Interviewer: The target is a PD40 domain-containing protein from a candidate division KSB1 bacterium.

Target sequence: MENGLLTPPRCRREARRLTFDPASDAFPKFSPDGKTIAFSSDRDGFQNIWTIPFQGGEPKQLTFDKEAGGLGLCWSPDGQFIYHVVMQSGVRNIWKVAVNGENREQITAYRYSTHHVHRMTSLATDGRELFFAVQERDGDLWLMKPR

Starting minibinder: MKRRLYIDLQRLPNGEHRLALAEEPDEARPDGRPRGFIFEFNFDPREMTLEEAIEEAREDYEEEANR

A model of the two together, with the target as the first chain:
């Protein structure tokens, strides 16, 4: 019975909660080396990027945007940068931040909420190109715009 | 209708897989409980498919959220 008929995956399965603040935590992403998880949290009053060691420890705040800086994220393949979606004055753009919190750069330059990064974009990169969706008011078309 | 899951997958050198996941927060929770949290779930893909693992992880997540 044990070996096939009721294939319970119990001995190889582990589950645990990683974050315990009453905040809204979302968009978890493993770093390329698997030692860190980046995630979005509003625990400082605004959605921003935080990191936590996978093995446990205290979350560390990476970005400090005063509107929203954690609406989506992905790691660069070398693990040295995080791309993230930032809203400023109602307009969403993609930014790049070094993992040590220094050297932040705006990547896209949309100026109007009628044509900017999509609210629900899946942000991804292969290290050469950045993939994301653009929201357009007149039709709500999905566009992938490589960088 | 179920809320969205935010999921990331990592493959480990020993052949096991890790999921990092969170459900979309439920802003209608009036009791101050966490709206969303990050949850980790390990599984062996030789014993459990990804689809099965996501379904089990969602069940464990719901149990943890209701503690």
């Amino acid at each position: 019975m044990e070996n096939g008929l009721l294939t319970p995956p119990r001995c190889r399965r582990e589950a645990r909660r990683l974050t315990f603040d009453p905040a809204s935590d979302a968009f978890p992403k493993f770093s390329p080396d698997g030692k860190t998880i980046a995630f979005s949290s509003d625990r400082d009053g605004f959605q921003n990027i935080w990191t936590i060691p996978f093995q446990g420890g205290e979350p560390k705040q990476l970005t400090f945007d005063k509107e929203a800086g954690g609406l989506g994220l992905c790691w660069s393949p070398d693990g040295q940068f995080i791309y993230h979606v930032v809203m400023q004055s109602g307009v969403r753009n993609i930014w790049k931040v070094a993992v040590n919190g220094e050297n932040r750069e705006q990547i896209t330059a949309y100026r109007y909420s009628t044509h900017h990064v999509h609210r629900m974009t899946s942000l991804a990169t292969d290290g050469r190109e950045l993939f994301f969706a653009v929201q357009e008011r007149d039709g709500d078309l999905w566009l992938m715009k490589p960088r | 209708m179920k809320r969205r899951l935010y999921i990331d997958l990592q493959r480990l050198p020993n052949g096991e897989h890790r999921l990092a996941l969170a459900e979309e927060p439920d802003e209608a929770r009036p009791d101050g409980r966490p709206r969303g949290f990050i949850f980790e779930f390990n599984f062996d893909p030789r014993e459990m498919t990804l689809e099965e693992a996501i379904e089990e992880a969602r069940e464990d997540y719901e149990e943890e959220a209701n503690r």

Designer: All structures and binding effects here are computed predictions, not experimental measurements.

Interviewer: What do Tyr6→Ile and Phe37→Asp do to the binder?

Designer: They are predicted to destabilize the complex. Tyr6, in the first strand, lies against target Ala26 and Phe27, and loop residue Phe37 against target Arg17. Losing these rings may cost packing, but the variant cannot be placed reliably.

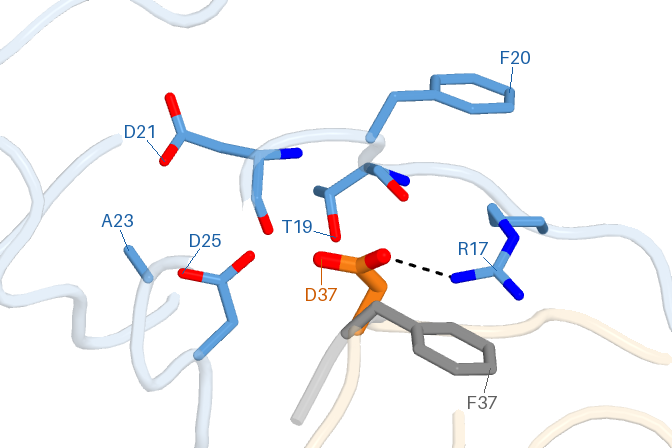
Phe37→Asp, with the old side chain gray, the new one orange and target residues, including Arg17, blue. Dashes in these pictures mark polar contacts in a single prediction; the text goes by what most predictions agree on, which may be fewer bonds.

Interviewer: What about Arg4→Ile with Leu9→Asn?

Designer: That variant is predicted to bind worse. Loop residue Arg4 only grazes target Met120, as Leu9 does target Phe30. No dependable pose emerges, and such faint contacts don't explain the loss.

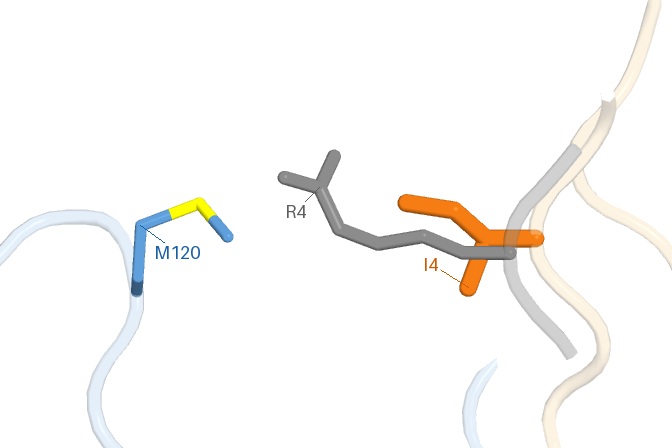
Arg4→Ile beside target Met120.

Interviewer: And Leu9→Ile alone?

Designer: It is predicted to be neutral, so Leu9 stays. Either hydrophobic side chain just brushes target Phe30 from the first strand, and a new contact between binder Pro25 and target Ala26 brings no evident gain.

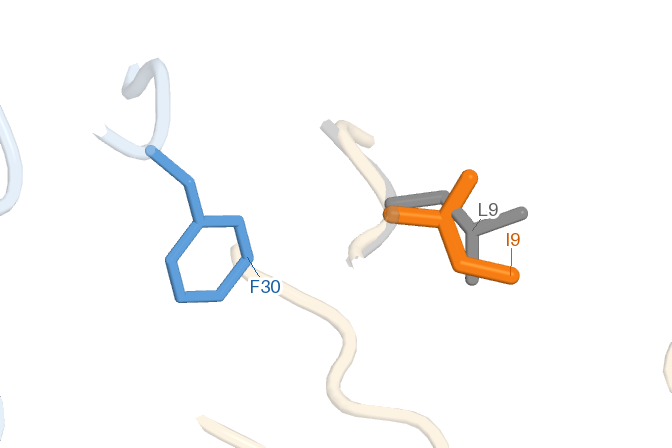
Leu9→Ile beside target Phe30.

Interviewer: How do Phe37→Leu and Glu40→Gln fare?

Designer: They are predicted to be deleterious. Glu40, in the third strand, forms a backbone hydrogen bond and a salt bridge with target Arg16. Glutamine lacks that charge, and leucine replaces the ring against target Arg17, but the new pose is too uncertain to interpret.

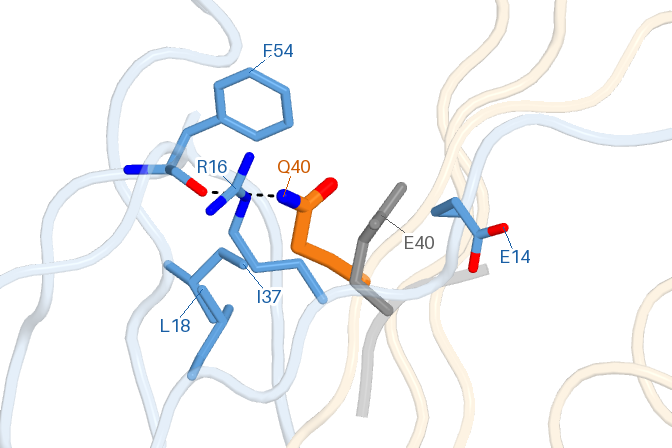
Glu40→Gln with target Arg16, Leu18 and Phe54.

Interviewer: What follows from Glu40→Asn and Asp44→Glu?

Designer: Worse predicted binding, in a different pose. Asn40 holds none of glutamate's contacts with target Arg16, Leu18 and Phe54, and loop position 44 loses its faint touch on target Arg12.

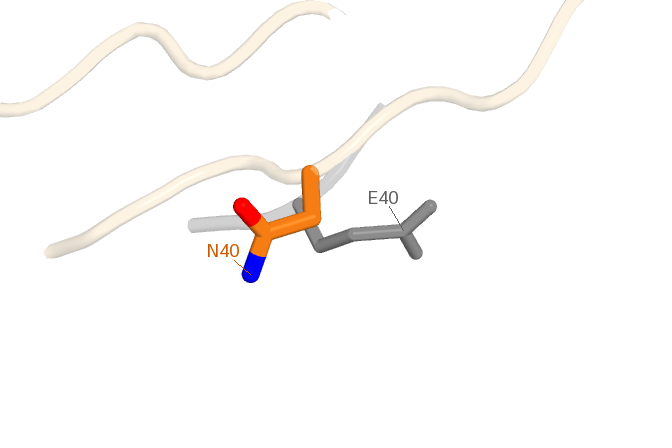
Glu40→Asn, with the old binder laid onto the new pose.

Interviewer: And Ala22→Ser with Phe39→Ala?

Designer: These are predicted to destabilize the complex severely, leaving no reliable pose. Ala22 only skims the target, whereas third-strand Phe39 lies along target Ala15, Arg16 and Arg17. Removing that large side chain is the likelier cause, though it isn't isolated.

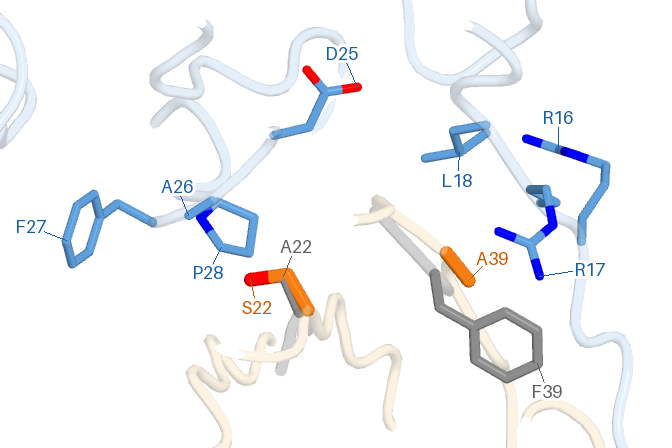
Phe39→Ala and Ala22→Ser with target Arg16, Arg17, Ala26 and Pro28.

Interviewer: What does Arg18→Glu do?

Designer: It is predicted to be deleterious. Arg18 reaches from the second strand to target Phe30 and Phe54. A shorter, negative side chain probably suits those rings poorly, although the variant has no trustworthy pose to confirm it.

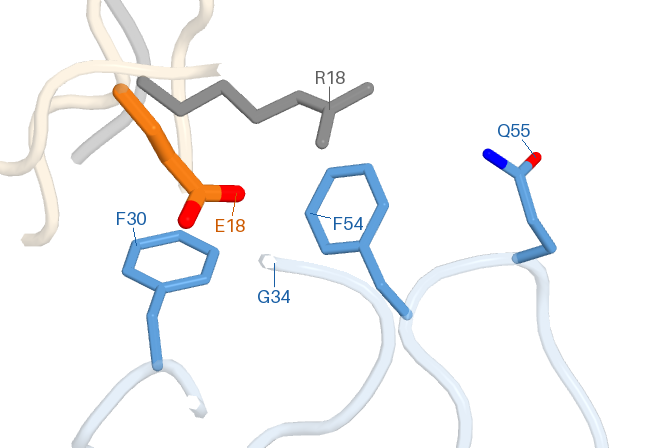
Arg18→Glu laid onto the earlier pose, near target Phe30 and Phe54.

Interviewer: How about Arg18→Gln, Ile38→Phe, Arg46→Lys and Asp60→Tyr?

Designer: The variant is predicted to bind worse and sit differently. Loop residue Ile38 normally nestles among target Leu18, Thr19, Pro28 and Phe39, while Asp60, on the helix, pairs with target Arg13. Positions 18, 38 and 60 all disengage, and Lys46 meets target Pro22. Phenylalanine may be too bulky at 38, but the causes can't be separated.

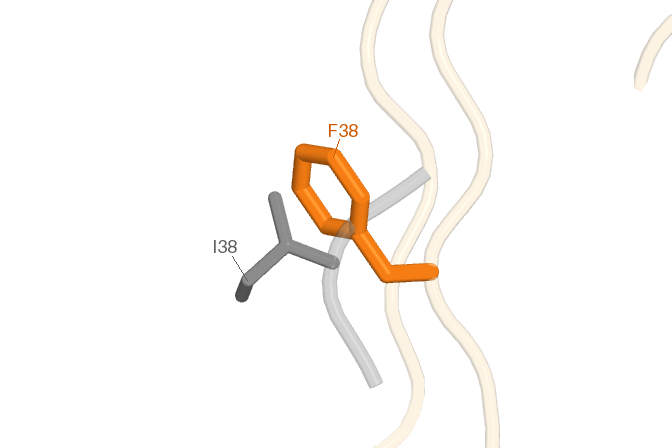
Ile38→Phe, with the old binder laid onto the new pose.

Interviewer: And Glu16→Asp, Arg18→Tyr, Phe37→Tyr and Glu40→Tyr?

Designer: Together they are predicted to be neutral, so the baseline stands. Position 16 stays off the target, and the tyrosines at 18 and 37 keep the old partners. Tyr40 gives up the salt bridge but adds target Pro28, Phe30 and Ile37, so gains and losses may cancel.

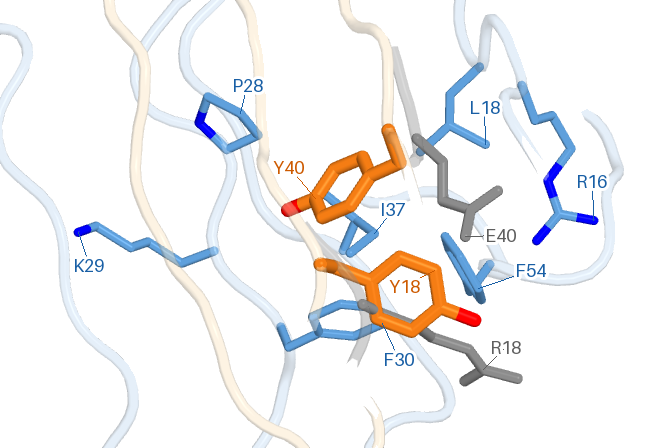
Glu40→Tyr and Arg18→Tyr with target Arg16, Leu18, Phe30 and Phe54.

Interviewer: What about Glu40→Leu alone?

Designer: It is predicted to stabilize the complex greatly, and becomes the baseline. Leucine loses the salt bridge to target Arg16 but keeps the backbone hydrogen bond, and contacts target Phe30 and Ile37 as well as Leu18 and Phe54. This hydrophobic patch apparently prefers a nonpolar side chain to a carboxylate, which is costly to bury.

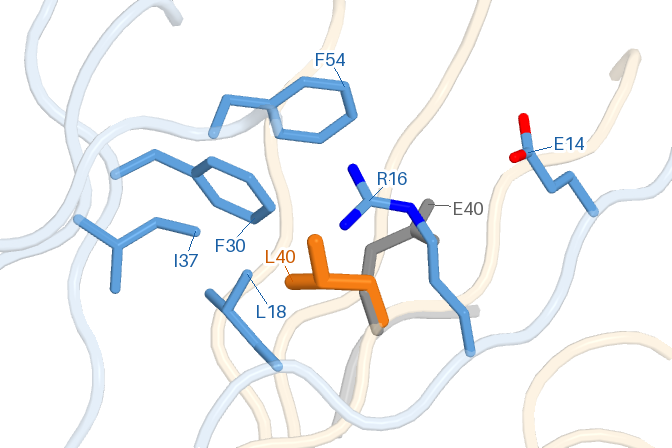
Glu40→Leu with target Arg16, Leu18, Phe30, Ile37 and Phe54.

Interviewer: From there, what do Glu16→Trp and Phe41→Tyr do?

Designer: They are predicted to be deleterious. Unlike glutamate, Trp16 reaches target Cys11, Arg12 and Arg13. However, third-strand Tyr41 keeps target Arg13 while losing Ala15, and binder Gln10 and Arg18 lose hydrogen bonds to the target backbone, perhaps outweighing the added surface.

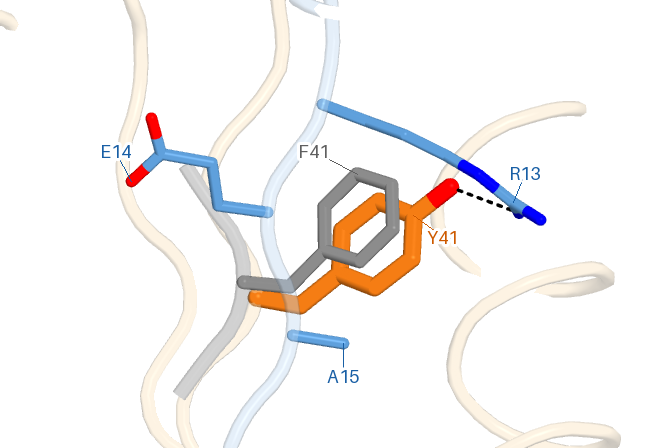
Phe41→Tyr with target Arg13, Glu14 and Ala15.

Interviewer: And Arg18→Lys with Arg35→Lys?

Designer: Binding is predicted to be worse. Lys18 preserves arginine's contacts, but loop residue Lys35 loosens against target Ser24, and binder Leu40 slips off target Phe30. These small shifts offer only a partial explanation.

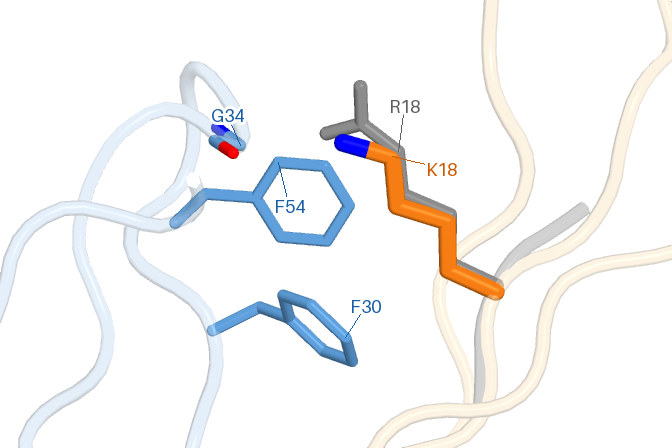
Arg18→Lys with target Phe30, Gly34 and Phe54.

Interviewer: What happens with Leu21→Ala, Pro34→Ile, Phe41→Ala and Met48→Phe?

Designer: They are predicted to destabilize the complex. Positions 21 and 34 remain marginal, Ala41 trades target Arg13 for Arg12, and Phe48 finds target Arg10 and Cys11. Binder Asn42 switches its backbone bond from target Glu14 to Arg13, suggesting disturbed strand pairing.

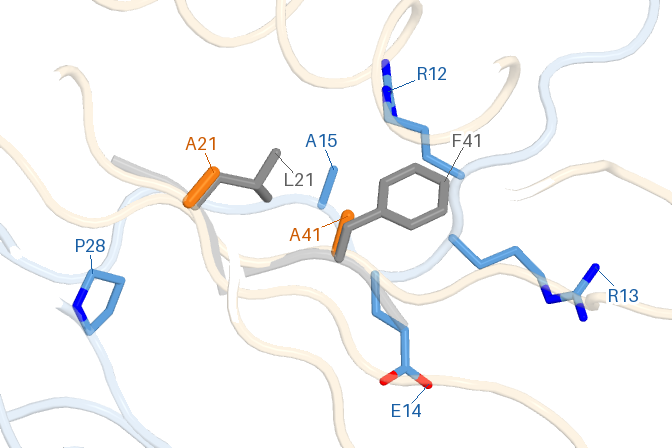
Phe41→Ala and Leu21→Ala with target Arg12, Arg13, Ala15 and Pro28.

Interviewer: How about Ala20→Gly, Phe39→Leu, Leu40→Phe and Asp60→Pro?

Designer: This variant is predicted to bind far worse, with no credible pose. Glycine removes the methyl against target Pro28 and Phe30, and proline removes the salt bridge to target Arg13. Both can also disrupt secondary structure, so the third-strand mutations can't be judged separately.

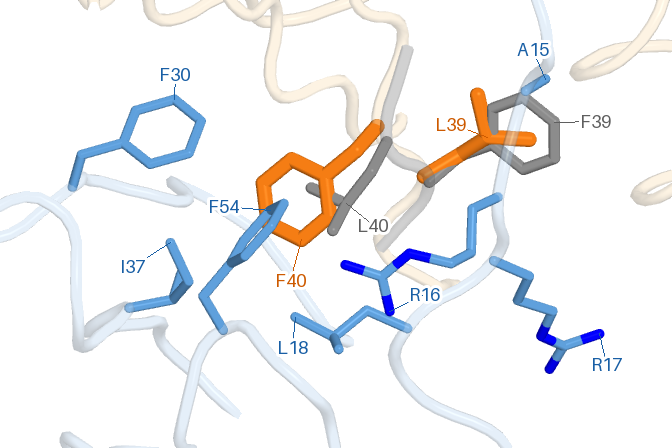
Leu40→Phe and Phe39→Leu with target Arg16, Arg17, Leu18 and Phe54.

Interviewer: And Asn42→Asp?

Designer: It is predicted to be neutral and isn't kept. The bond to target Glu14 survives despite the neighbouring negative charges, presumably because it runs between backbones.

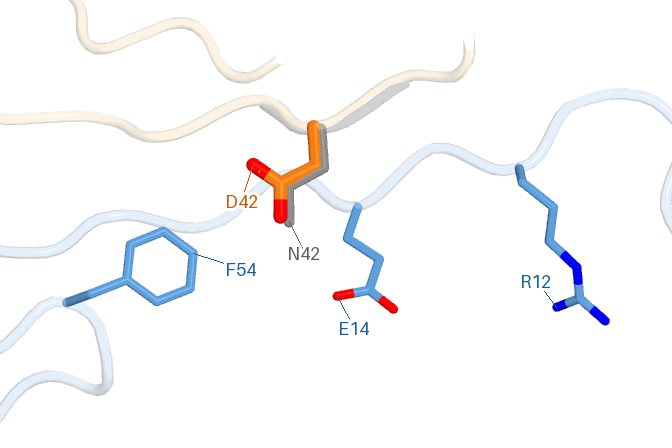
Asn42→Asp with target Arg12, Glu14 and Phe54.

Interviewer: What about Tyr6→Asn, Gln10→Val, Glu16→Trp and Asn42→Asp?

Designer: They are predicted to be beneficial, and all join the baseline. Asn6 retains only target Phe27, and Val10 keeps target Phe30 but loses a hydrogen bond to target Ser31. Second-strand Trp16 now rests on target Arg12 and Arg13, Asp42 keeps its backbone bond, and binder Asp44 gains one with target Arg12. The longer pairing may help, even as Leu40 leaves target Phe30 and Phe54, but no single mutation earns the credit.

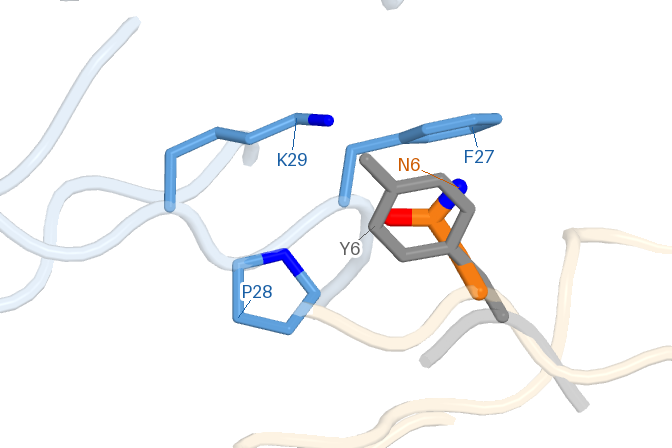
Tyr6→Asn with target Phe27, Pro28 and Lys29.

Interviewer: How do Gly36→Pro and Phe39→Leu fare?

Designer: The pair is predicted to bind better and is carried forward. Pro36 keeps the backbone bond to target Asp25 and adds contact with target Ser24, possibly stiffening its loop. Leu39 still covers target Arg16 and Arg17, leaving target Ala15 to binder Asp60. Binder Asp26 also gains a salt bridge with target Arg119.

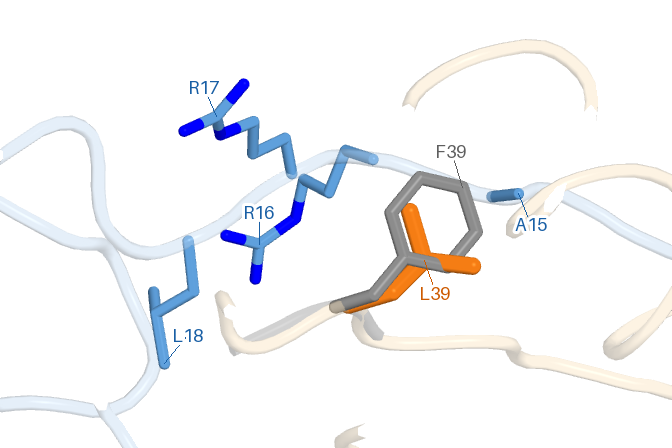
Phe39→Leu with target Ala15, Arg16, Arg17 and Leu18.

Interviewer: And Arg18→Lys, Leu19→Gln, Arg35→Lys and Glu64→Thr?

Designer: They are predicted to be strongly deleterious. Packing at 18 and 19 changes little, but Lys35 loses arginine's hydrogen bond to target Pro22 and salt bridge to target Asp42. Thr64, on the helix, touches target Arg17 without a salt bridge, and binder Asp26 loses its own with target Arg119. The lost charge pairing plausibly contributes.

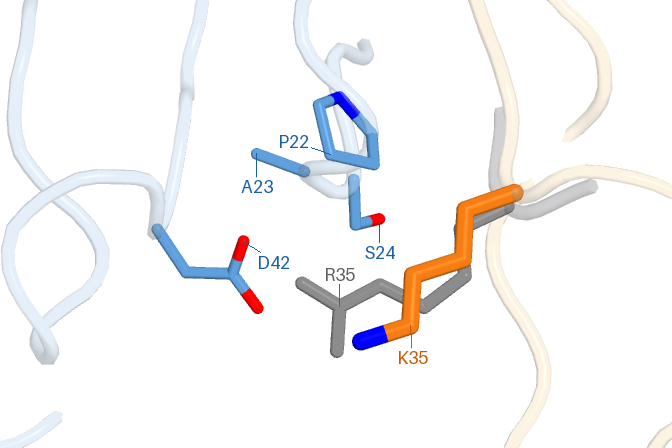
Arg35→Lys with target Pro22, Ala23, Ser24 and Asp42.

Interviewer: Which design is best overall?

Designer: The one carrying Tyr6→Asn, Gln10→Val, Glu16→Trp, Gly36→Pro, Phe39→Leu, Glu40→Leu and Asn42→Asp. It is predicted to bind far better than the start, with a confidently modelled interface.

Final sequence: MKRRLNIDLVRLPNGWHRLALAEEPDEARPDGRPRPFILLFDFDPREMTLEEAIEEAREDYEEEANR

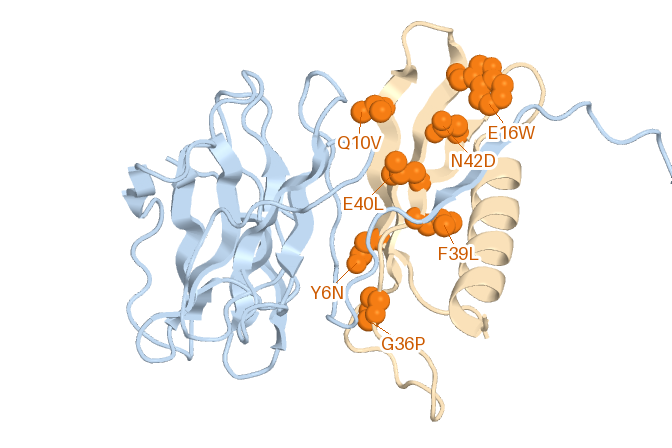
The final complex, with the target pale blue, the binder pale orange and side chains that differ from the start as orange spheres.

Interviewer: What does this target want from a binder?

Designer: The predictions favor backbone pairing of binder positions 38, 40, 42 and 44 with target Leu18, Arg16, Glu14 and Arg12. Leucine at 40 is the clearest gain. Less directly, they support isoleucine at 38, a sizeable hydrophobe at 39, aromatics at 37 and 41, and proline at 36.

Around that core, they favor binder Arg18 against target Phe30 and Phe54, Arg35 reaching target Asp42, and acidic helix residues at 56, 60 and 64 facing target Arg13 and Arg17. They argue against glutamate at 18 and, from combined mutations only, against alanine at 39 or 41, amides at 40, lysine at 35 and removing those helix charges.